Mutating a nanobody against NADH-quinone oxidoreductase subunit C

The target is NADH-quinone oxidoreductase subunit C from a Lachnospiraceae bacterium, possibly a single domain of it.

Target sequence: MRENYELTVIDCSELAGCALNMRRENARLVQICAVSIPDGYELSYSFAKEYEFINYRIVINENDKVVSIGDIYPGAVFYENEMKELFGVNIESMYLDYNNKLYKIETETPFKK

Starting nanobody: QVQLQESGGGLVQAGGSLRLSCAASGNPSYIILMGWYRQAPGKERELVASILKKGNTRYADSVKGRFTISRDNAKNTVYLQMNSLKPEDTAVYYCAAARRVSLGSWGLYESDYEYWGQGTQVTVSS

This is the structural model for those sequences.
């Protein structure tokens, strides 16, 4: 365990924004862990930069849709495929998740932040 | 805390079969990963087989085709059916379980497992 450790529980809709911020700060995606809970899963996305270990946790049920961060962190695709195959997690691309999501990201998010 | 209890070990002649069972208790409904490890005298403990709650399995090369892991999620029990046993299969067999998994490497490493049973002896005579 690294000395500097952060954990933030977020709504699953915030995940892409958190990943974009991590990419901007030159953090690496280190790991994704799944923990079983009564009605779903806790998914923890772990990022590291220099002296910090930063974790975002989402809590989902079988009906929740999780937007892929593979366009931000290509290495995430391996983990996301396993989440789908092993746990049945609904992973959607930014483009397919919402007809306008990729469109919105291109016009607003990367250039306004 | 999760507790694991193995049963079904014993003495068997080469070519024979045994079925090991491992029951989880103490809040076991959140167990995603279960598996079997074994340790022969003078050797390191090694993976035999692992299984996810959804039924996905992994096996050591030395047991593929002879051993079958399965689980009954309603009973929180994992089984190891061991057929065509050889003297080399002689070992203490340990049940292991975890509530979390690291994606990509699930079930491959001893450090993946959070809970361990006390072990059951399997002895295969020639």
């Amino acid at each position: 365990m690294r000395e500097n450790y952060e954990l933030t529980v977020i709504d699953c809709s915030e995940l892409a924004g958190c990943a974009l911020n991590m990419r901007r700060e030159n953090a690496r995606l280190v790991q994704i862990c799944a923990v079983s809970i009564p009605d779903g899963y806790e998914l923890s996305y772990s990022f590291a930069k220099e002296y910090e270990f930063i974790n975002y946790r989402i809590v989902i049920n079988e009906n929740d849709k999780v937007v892929s961060i593979g366009d931000i962190y290509p290495g995430a695709v391996f983990y996301e495929n396993e989440m789908k195959e092993l746990f049945g997690v609904n992973i959607e691309s930014m483009y397919l998740d919402y007809n306008n999501k990729l469109y919105k990201i291109e016009t607003e998010t990367p250039f306004k932040k | 805390q999760v507790q694991l209890q193995e049963s079904g070990g014993g003495l068997v002649q080469a070519g024979g079969s045994l079925r090991l069972s491992c029951a989880a208790s103490g809040n076991p409904s959140y167990i995603i990963l279960m598996g079997w490890y074994r340790q022969a005298p003078g050797k390191e403990r090694e993976l035999v087989a692992s299984i996810l709650k959804k039924g996905n399995t992994r096996y050591a090369d030395s047991v593929k085709g002879r051993f079958t892991i399965s689980r009954d999620n309603a009973k929180n029990t994992v089984y190891l059916q061991m057929n065509s046993l050889k003297p080399e299969d002689t070992a203490v067999y340990y049940c292991a379980a975890a509530r979390r998994v690291s994606l990509g490497s699930w079930g491959l490493y001893e450090s993946d497992y959070e809970y361990w049973g006390q072990g059951t002896q399997v002895t295969v005579s020639s």

The site combines a strand (Q31 to S36), the loop after it (I37, P38) and a helical stretch (F78 to F87). Numbering is sequential along each chain, with no antibody scheme. All structures and binding changes here come from a prediction model, not from experiments.

At the start, the nanobody's CDR3 runs along the target strand, CDR2 meets the helix, and CDR1 reaches the loop. Each step mutates the template, the best nanobody so far, and is compared with it.

The first step combines L52->G in CDR2 with R100->Y in CDR3, and ranks far worse. L52 rests on target L86 and R100 on target V35, but the model cannot place the variant reliably. Glycine removes a hydrophobic contact and tyrosine adds a rigid ring, so either could be responsible. Both are dropped.

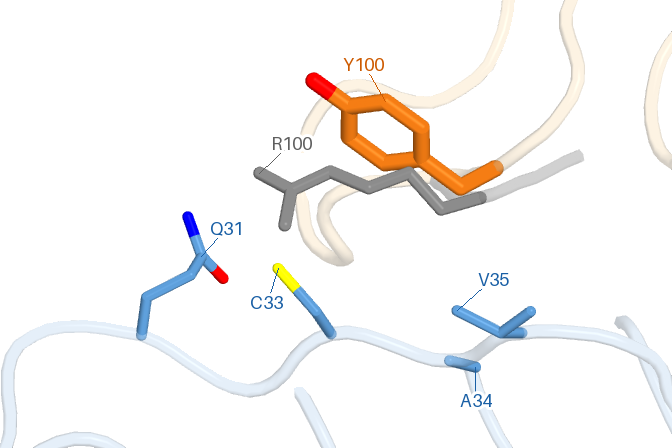
R100->Y beside target C33, A34 and V35, with the old side chain gray, the new one orange and target residues blue. Dashes in these pictures mark polar contacts in a single prediction; the text counts only contacts that most of the models share.

K53->T, S102->F and G104->N together are expected to give a weaker binder, and are not kept. Position 53 has no consistent contact either way. F102 lies against target Q31 and C33, which serine only grazes. N104 touches target Y79 but loses glycine's backbone hydrogen bond to target E82, and nanobody I32 leaves target S36.

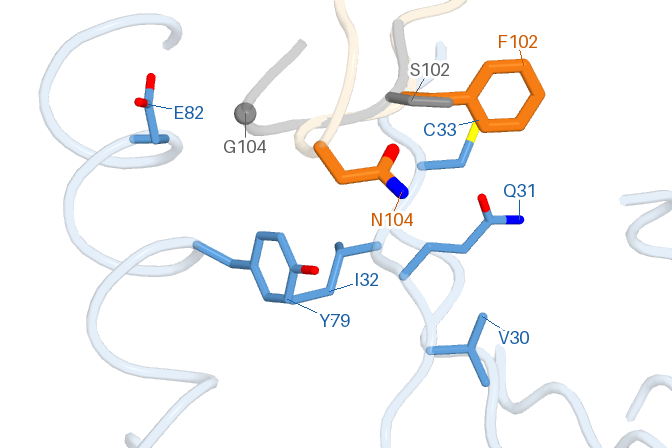
S102->F and G104->N near target Q31, C33, Y79 and E82.

With G104->N alone, the nanobody is much less likely to bind, by the model, and has no dependable pose. The bond to target E82 may rely on a backbone shape or a close approach that glycine allows most easily. Glycine stays.

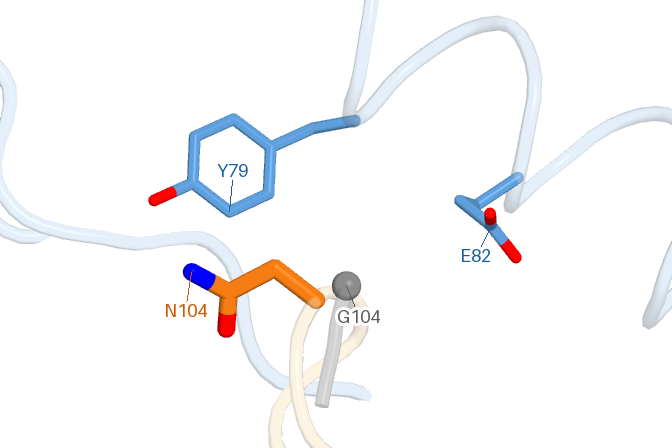
G104->N beside target Y79 and E82.

Next come Y30->Q, R99->Y and G104->F, which rank far worse and are discarded. In the template, Y30 covers target I37 and P38, R99 pairs its backbone with target S36, and G104 bonds to target E82. No reliable pose remains, and replacing the glycine might be enough to explain that.

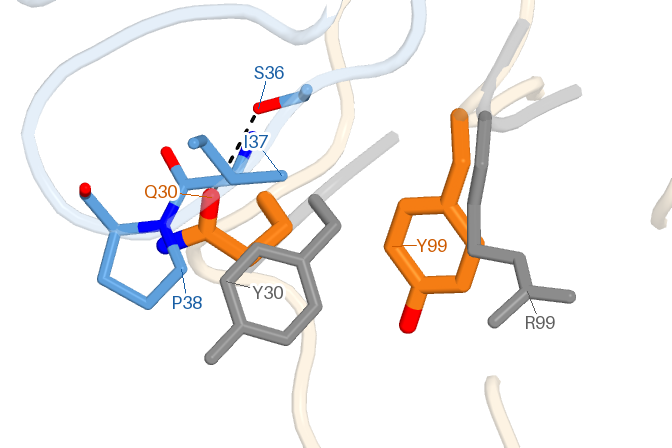
Y30->Q and R99->Y near target S36, I37 and P38.

S102->Y with L103->P is expected to bind much more weakly, so the template is unchanged. L103 hydrogen-bonds to the backbone of target I32 and nestles among target I32, Y79, M83 and F87. Proline lacks a backbone NH and suits strands poorly, which may be why the model finds no convincing complex, though the tyrosine could contribute.

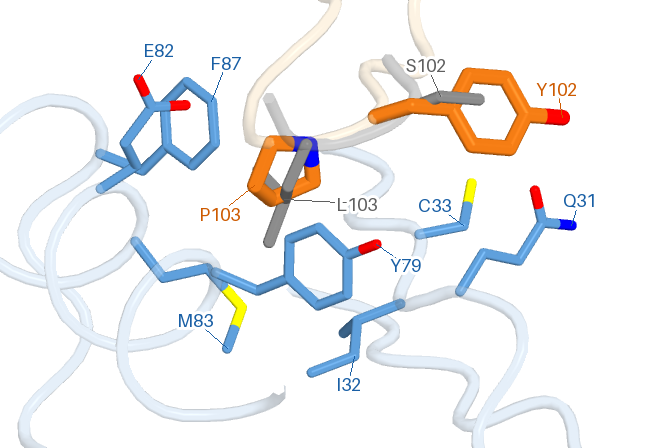
L103->P and S102->Y among target Q31, I32, C33, Y79, M83 and F87.

The pair L52->M and R100->A ranks better and becomes the template. The longer, flexible methionine keeps the contact with target L86 and also reaches F87. Alanine still touches target V35, suggesting that arginine's long charged chain is unnecessary there. The gain belongs to the pair.

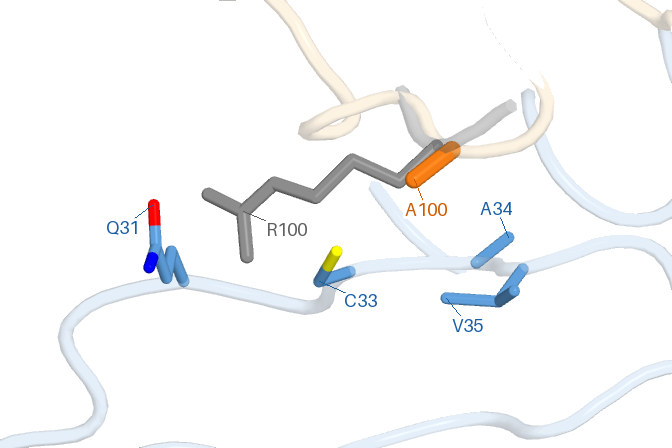
R100->A beside target C33, A34 and V35.

K54->F, R99->L and V101->W make binding far less likely, by the model, and are rejected. K54 leans on target L86, R99 and V101 pair with the target strand at S36 and A34, and V101 also meets target F87. The variant's pose is uncertain; tryptophan may be too large to fit between strand and helix.

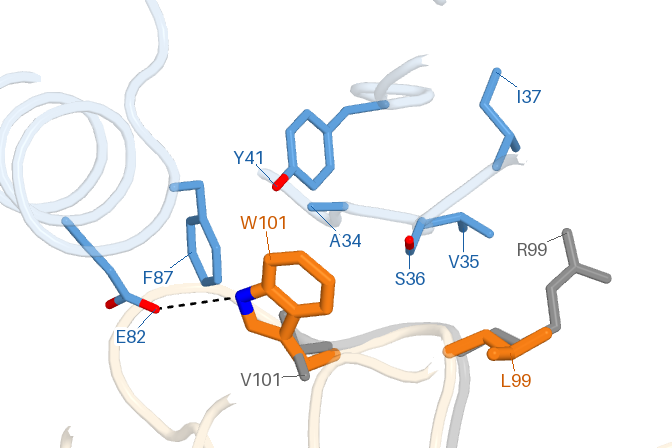
V101->W and R99->L near target A34, S36 and F87.

Y30->N, K53->R and K54->R yield what is expected to be a stronger binder, and all three are carried forward. N30 gives up tyrosine's contact with target P38 and its backbone bond to S36, but sits against S36 and I37. Where K53 has no regular partner, R53 hydrogen-bonds to target S36 and Y41. R54 keeps touching target L86 and adds F87 and a bond to the E85 backbone. Arginine's reach and multiple hydrogen-bond donors plausibly help, although no mutation is tested alone.

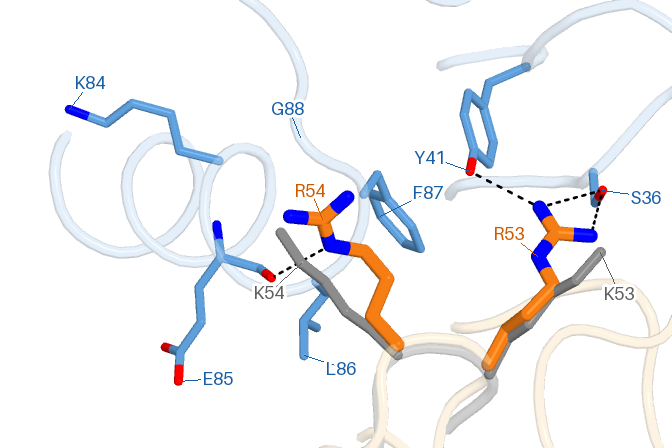
K54->R and K53->R with target S36, Y41, E85, L86 and F87.

The set N30->H, R54->Y and L103->D ranks far worse, has no trustworthy pose and is dropped. It alters the contact with target S36 and I37, removes the arginine that bonds to target E85, and puts a charge where leucine fills a hydrophobic patch. Burying that charge is probably costly.

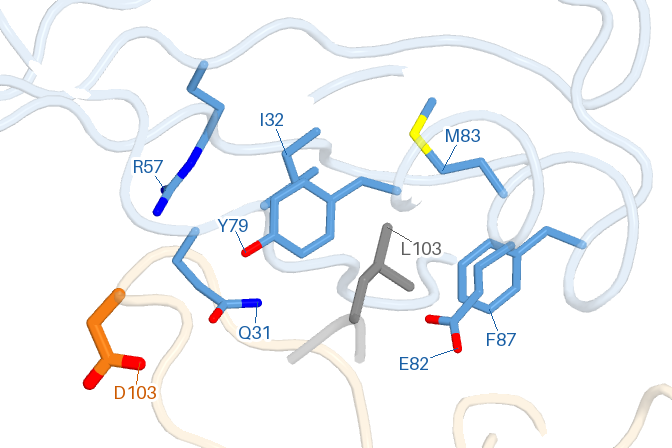
L103->D, laid onto the earlier design's pose, near target I32, Y79, M83 and F87.

A much weaker binder is expected from nanobody I32->F, R54->K and G104->P, and none is kept. The isoleucine touches target S36 and F87, while R54 and G104 bond to the target helix. The model cannot settle on a pose. Proline's restricted backbone is one suspect among the three.

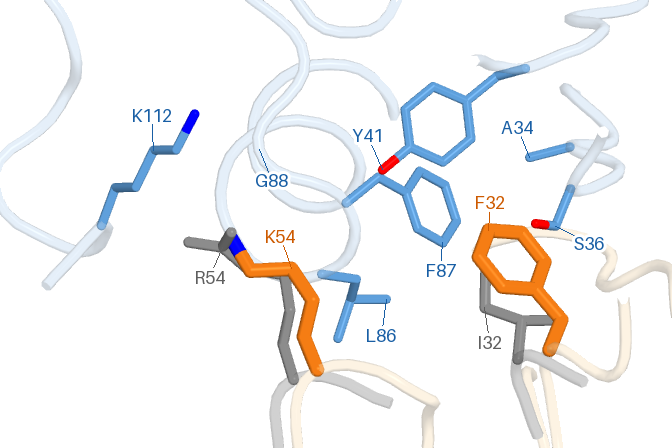
I32->F and R54->K near target S36, L86 and F87.

Nanobody I32->G with L103->I ranks far worse and is set aside. I103 retains leucine's hydrophobic partners and its backbone bond to target I32, adds contact with target E82, and loses a bond to target Q31. G32 no longer holds target S36 or F87; N30 also lets go of target S36 and I37, and R53 of S36. The isoleucine at 32 may support its neighbors, but its role is not isolated.

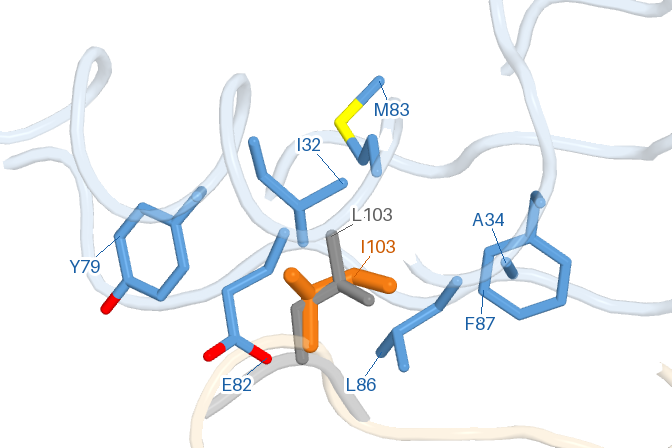
L103->I among target I32, Y79, E82, M83 and F87.

After R54->K, L103->A and G104->A, the model rates binding much less likely and offers no reliable pose. These modest-looking mutations all affect contacts with the target helix: R54 with E85, L103 with Y79, M83 and F87, and G104 with E82. Alanine probably leaves the leucine's space underfilled. The template stands.

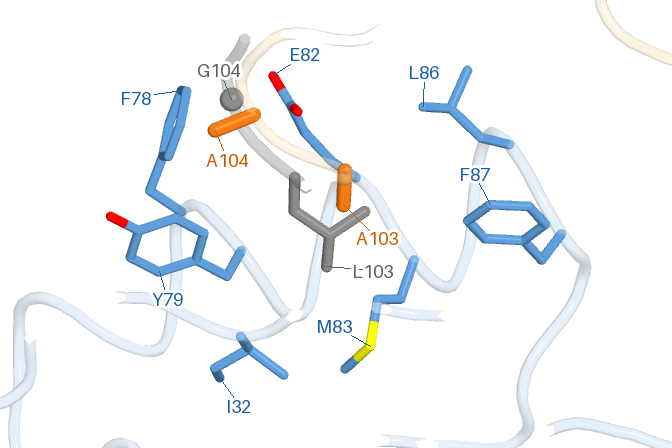
L103->A and G104->A near target I32, Y79, E82, M83 and F87.

G104->N, tried alone on the current template, ranks far worse. Again a complex with a backbone bond to target E82 gives way to an uncertain pose, so the mutations adopted since do not compensate. Glycine is retained.

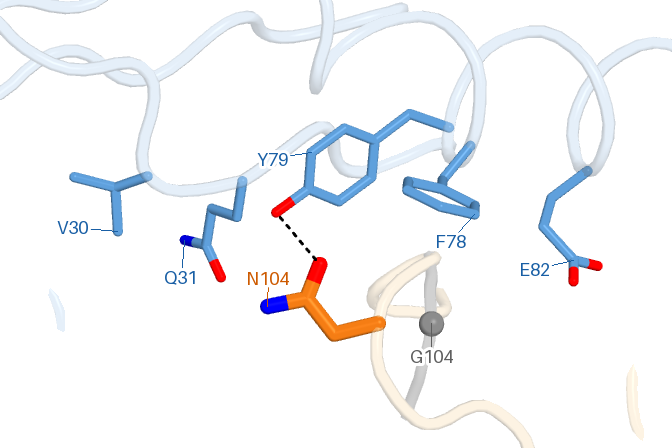
G104->N near target F78, Y79 and E82.

A100->Y is expected to be a weaker binder and is not adopted. The ring adds target C33 to the existing V35 contact. However, R99 loses its backbone bond to target S36, R54 its bond to target E85, and N30 its contact with target I37. The ring seems to gain local contact by shifting the rest of the interface.

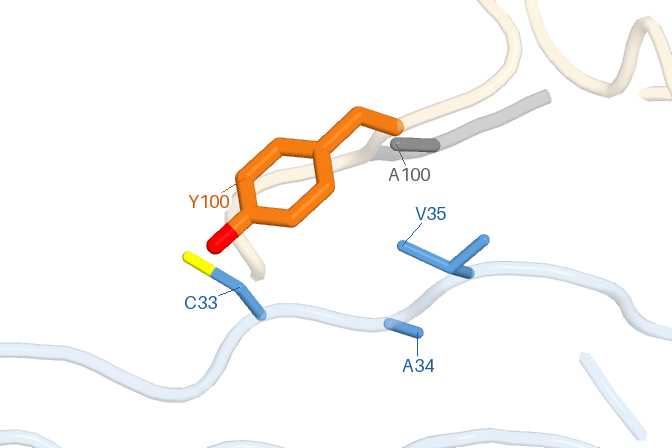
A100->Y beside target C33, A34 and V35.

N56->M, R99->M and L103->R rank far worse together and are discarded. N56 hydrogen-bonds to target E85, which methionine's side chain is ill suited to do, and R99 pairs with target S36. Arginine at 103 brings a charge to the hydrophobic patch. Any of these could underlie the lack of a credible pose.

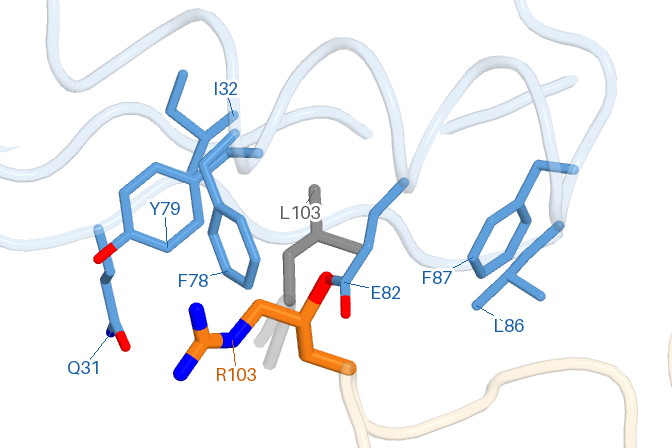
L103->R near target I32, Y79, E82 and F87.

By the model, M52->W, R58->D and V101->I leave the nanobody much less likely to bind, and they are dropped. W52 and I101 keep their predecessors' partners, but aspartate breaks the salt bridge from R58 to target E82 and may repel it. R54 loses target E85 and L86, and nanobody I32 loses target S36. New contacts with target N81, E82 and G88 apparently do not make up for this.

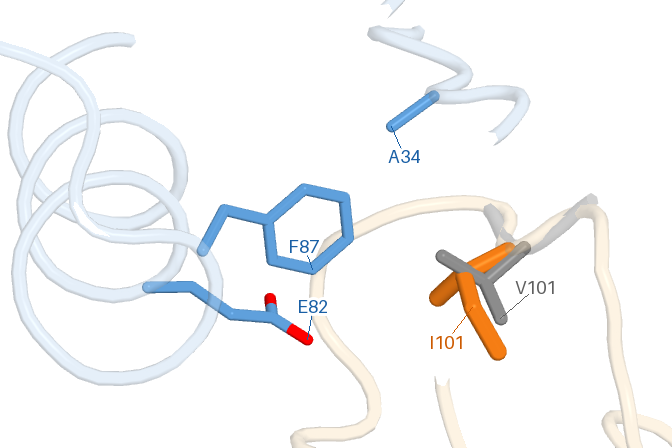
V101->I beside target A34, E82 and F87.

S102->I ranks better and enters the template. Serine touches target Q31, whereas isoleucine reaches both Q31 and C33. A branched hydrophobic side chain suits a strand and covers more surface, which likely outweighs the loss of L103's backbone bond to target Q31.

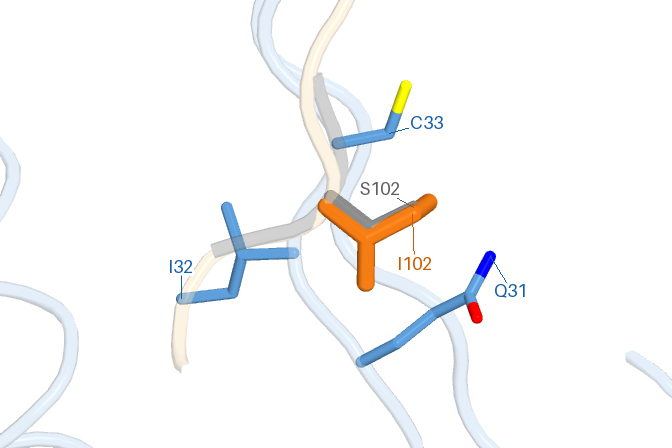
S102->I against target Q31, I32 and C33.

With L103->Q, the nanobody is expected to be a far weaker binder, so leucine stays. Glutamine preserves the backbone bond to target I32 and the contacts with I32, Y79 and M83, but loses target F87, while I102 loses target C33. A polar amide appears to be a poor substitute in this hydrophobic patch.

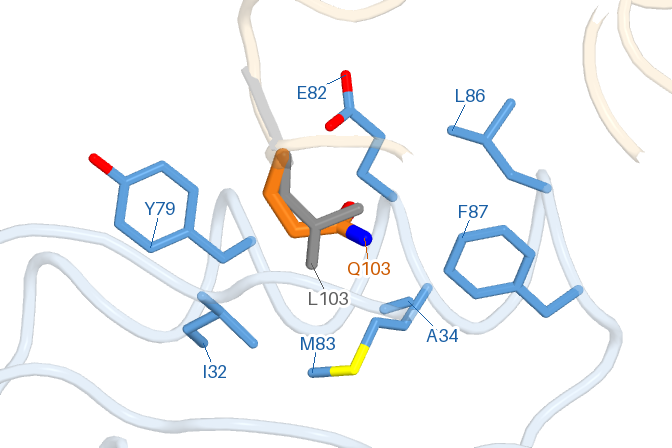
L103->Q among target I32, Y79, M83 and F87.

The best design carries Y30->N, L52->M, K53->R, K54->R, R100->A and S102->I. It ranks far better than the start, though the model is only moderately confident of its interface.

Final nanobody: QVQLQESGGGLVQAGGSLRLSCAASGNPSNIILMGWYRQAPGKERELVASIMRRGNTRYADSVKGRFTISRDNAKNTVYLQMNSLKPEDTAVYYCAAARAVILGSWGLYESDYEYWGQGTQVTVSS

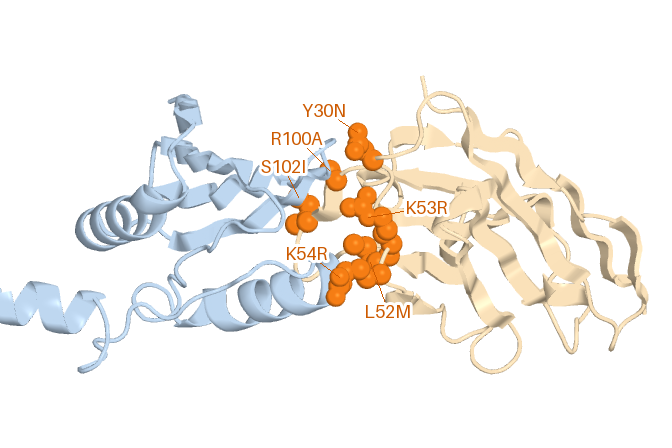
The final complex, with the target pale blue, the nanobody pale orange and the side chains that differ from the start as orange spheres.

Against this target, the predictions favor a CDR3 whose backbone pairs with the target strand through positions 99, 101 and 103. Along it, they favor small alanine at 100, valine at 101, hydrophobic isoleucine at 102, leucine at 103 to fill the patch of target I32, Y79, M83 and F87, and glycine at 104 beside target E82. Single mutations support the choices at 100 and 102 to 104.

Elsewhere the evidence comes from grouped mutations. The favored design covers target L86 and F87 with hydrophobic side chains, including nanobody I32 and M52, and sets N30 against target S36 and I37. Polar CDR2 residues surround this core: R53 bonds to target S36 and Y41, R54 and N56 to target E85, and R58 to target E82. The predictions argue against a bulky ring at 100, a polar or charged side chain at 103 and replacing the glycine at 104, and, less certainly, against removing the side chain at 32 or reversing the charge at 58.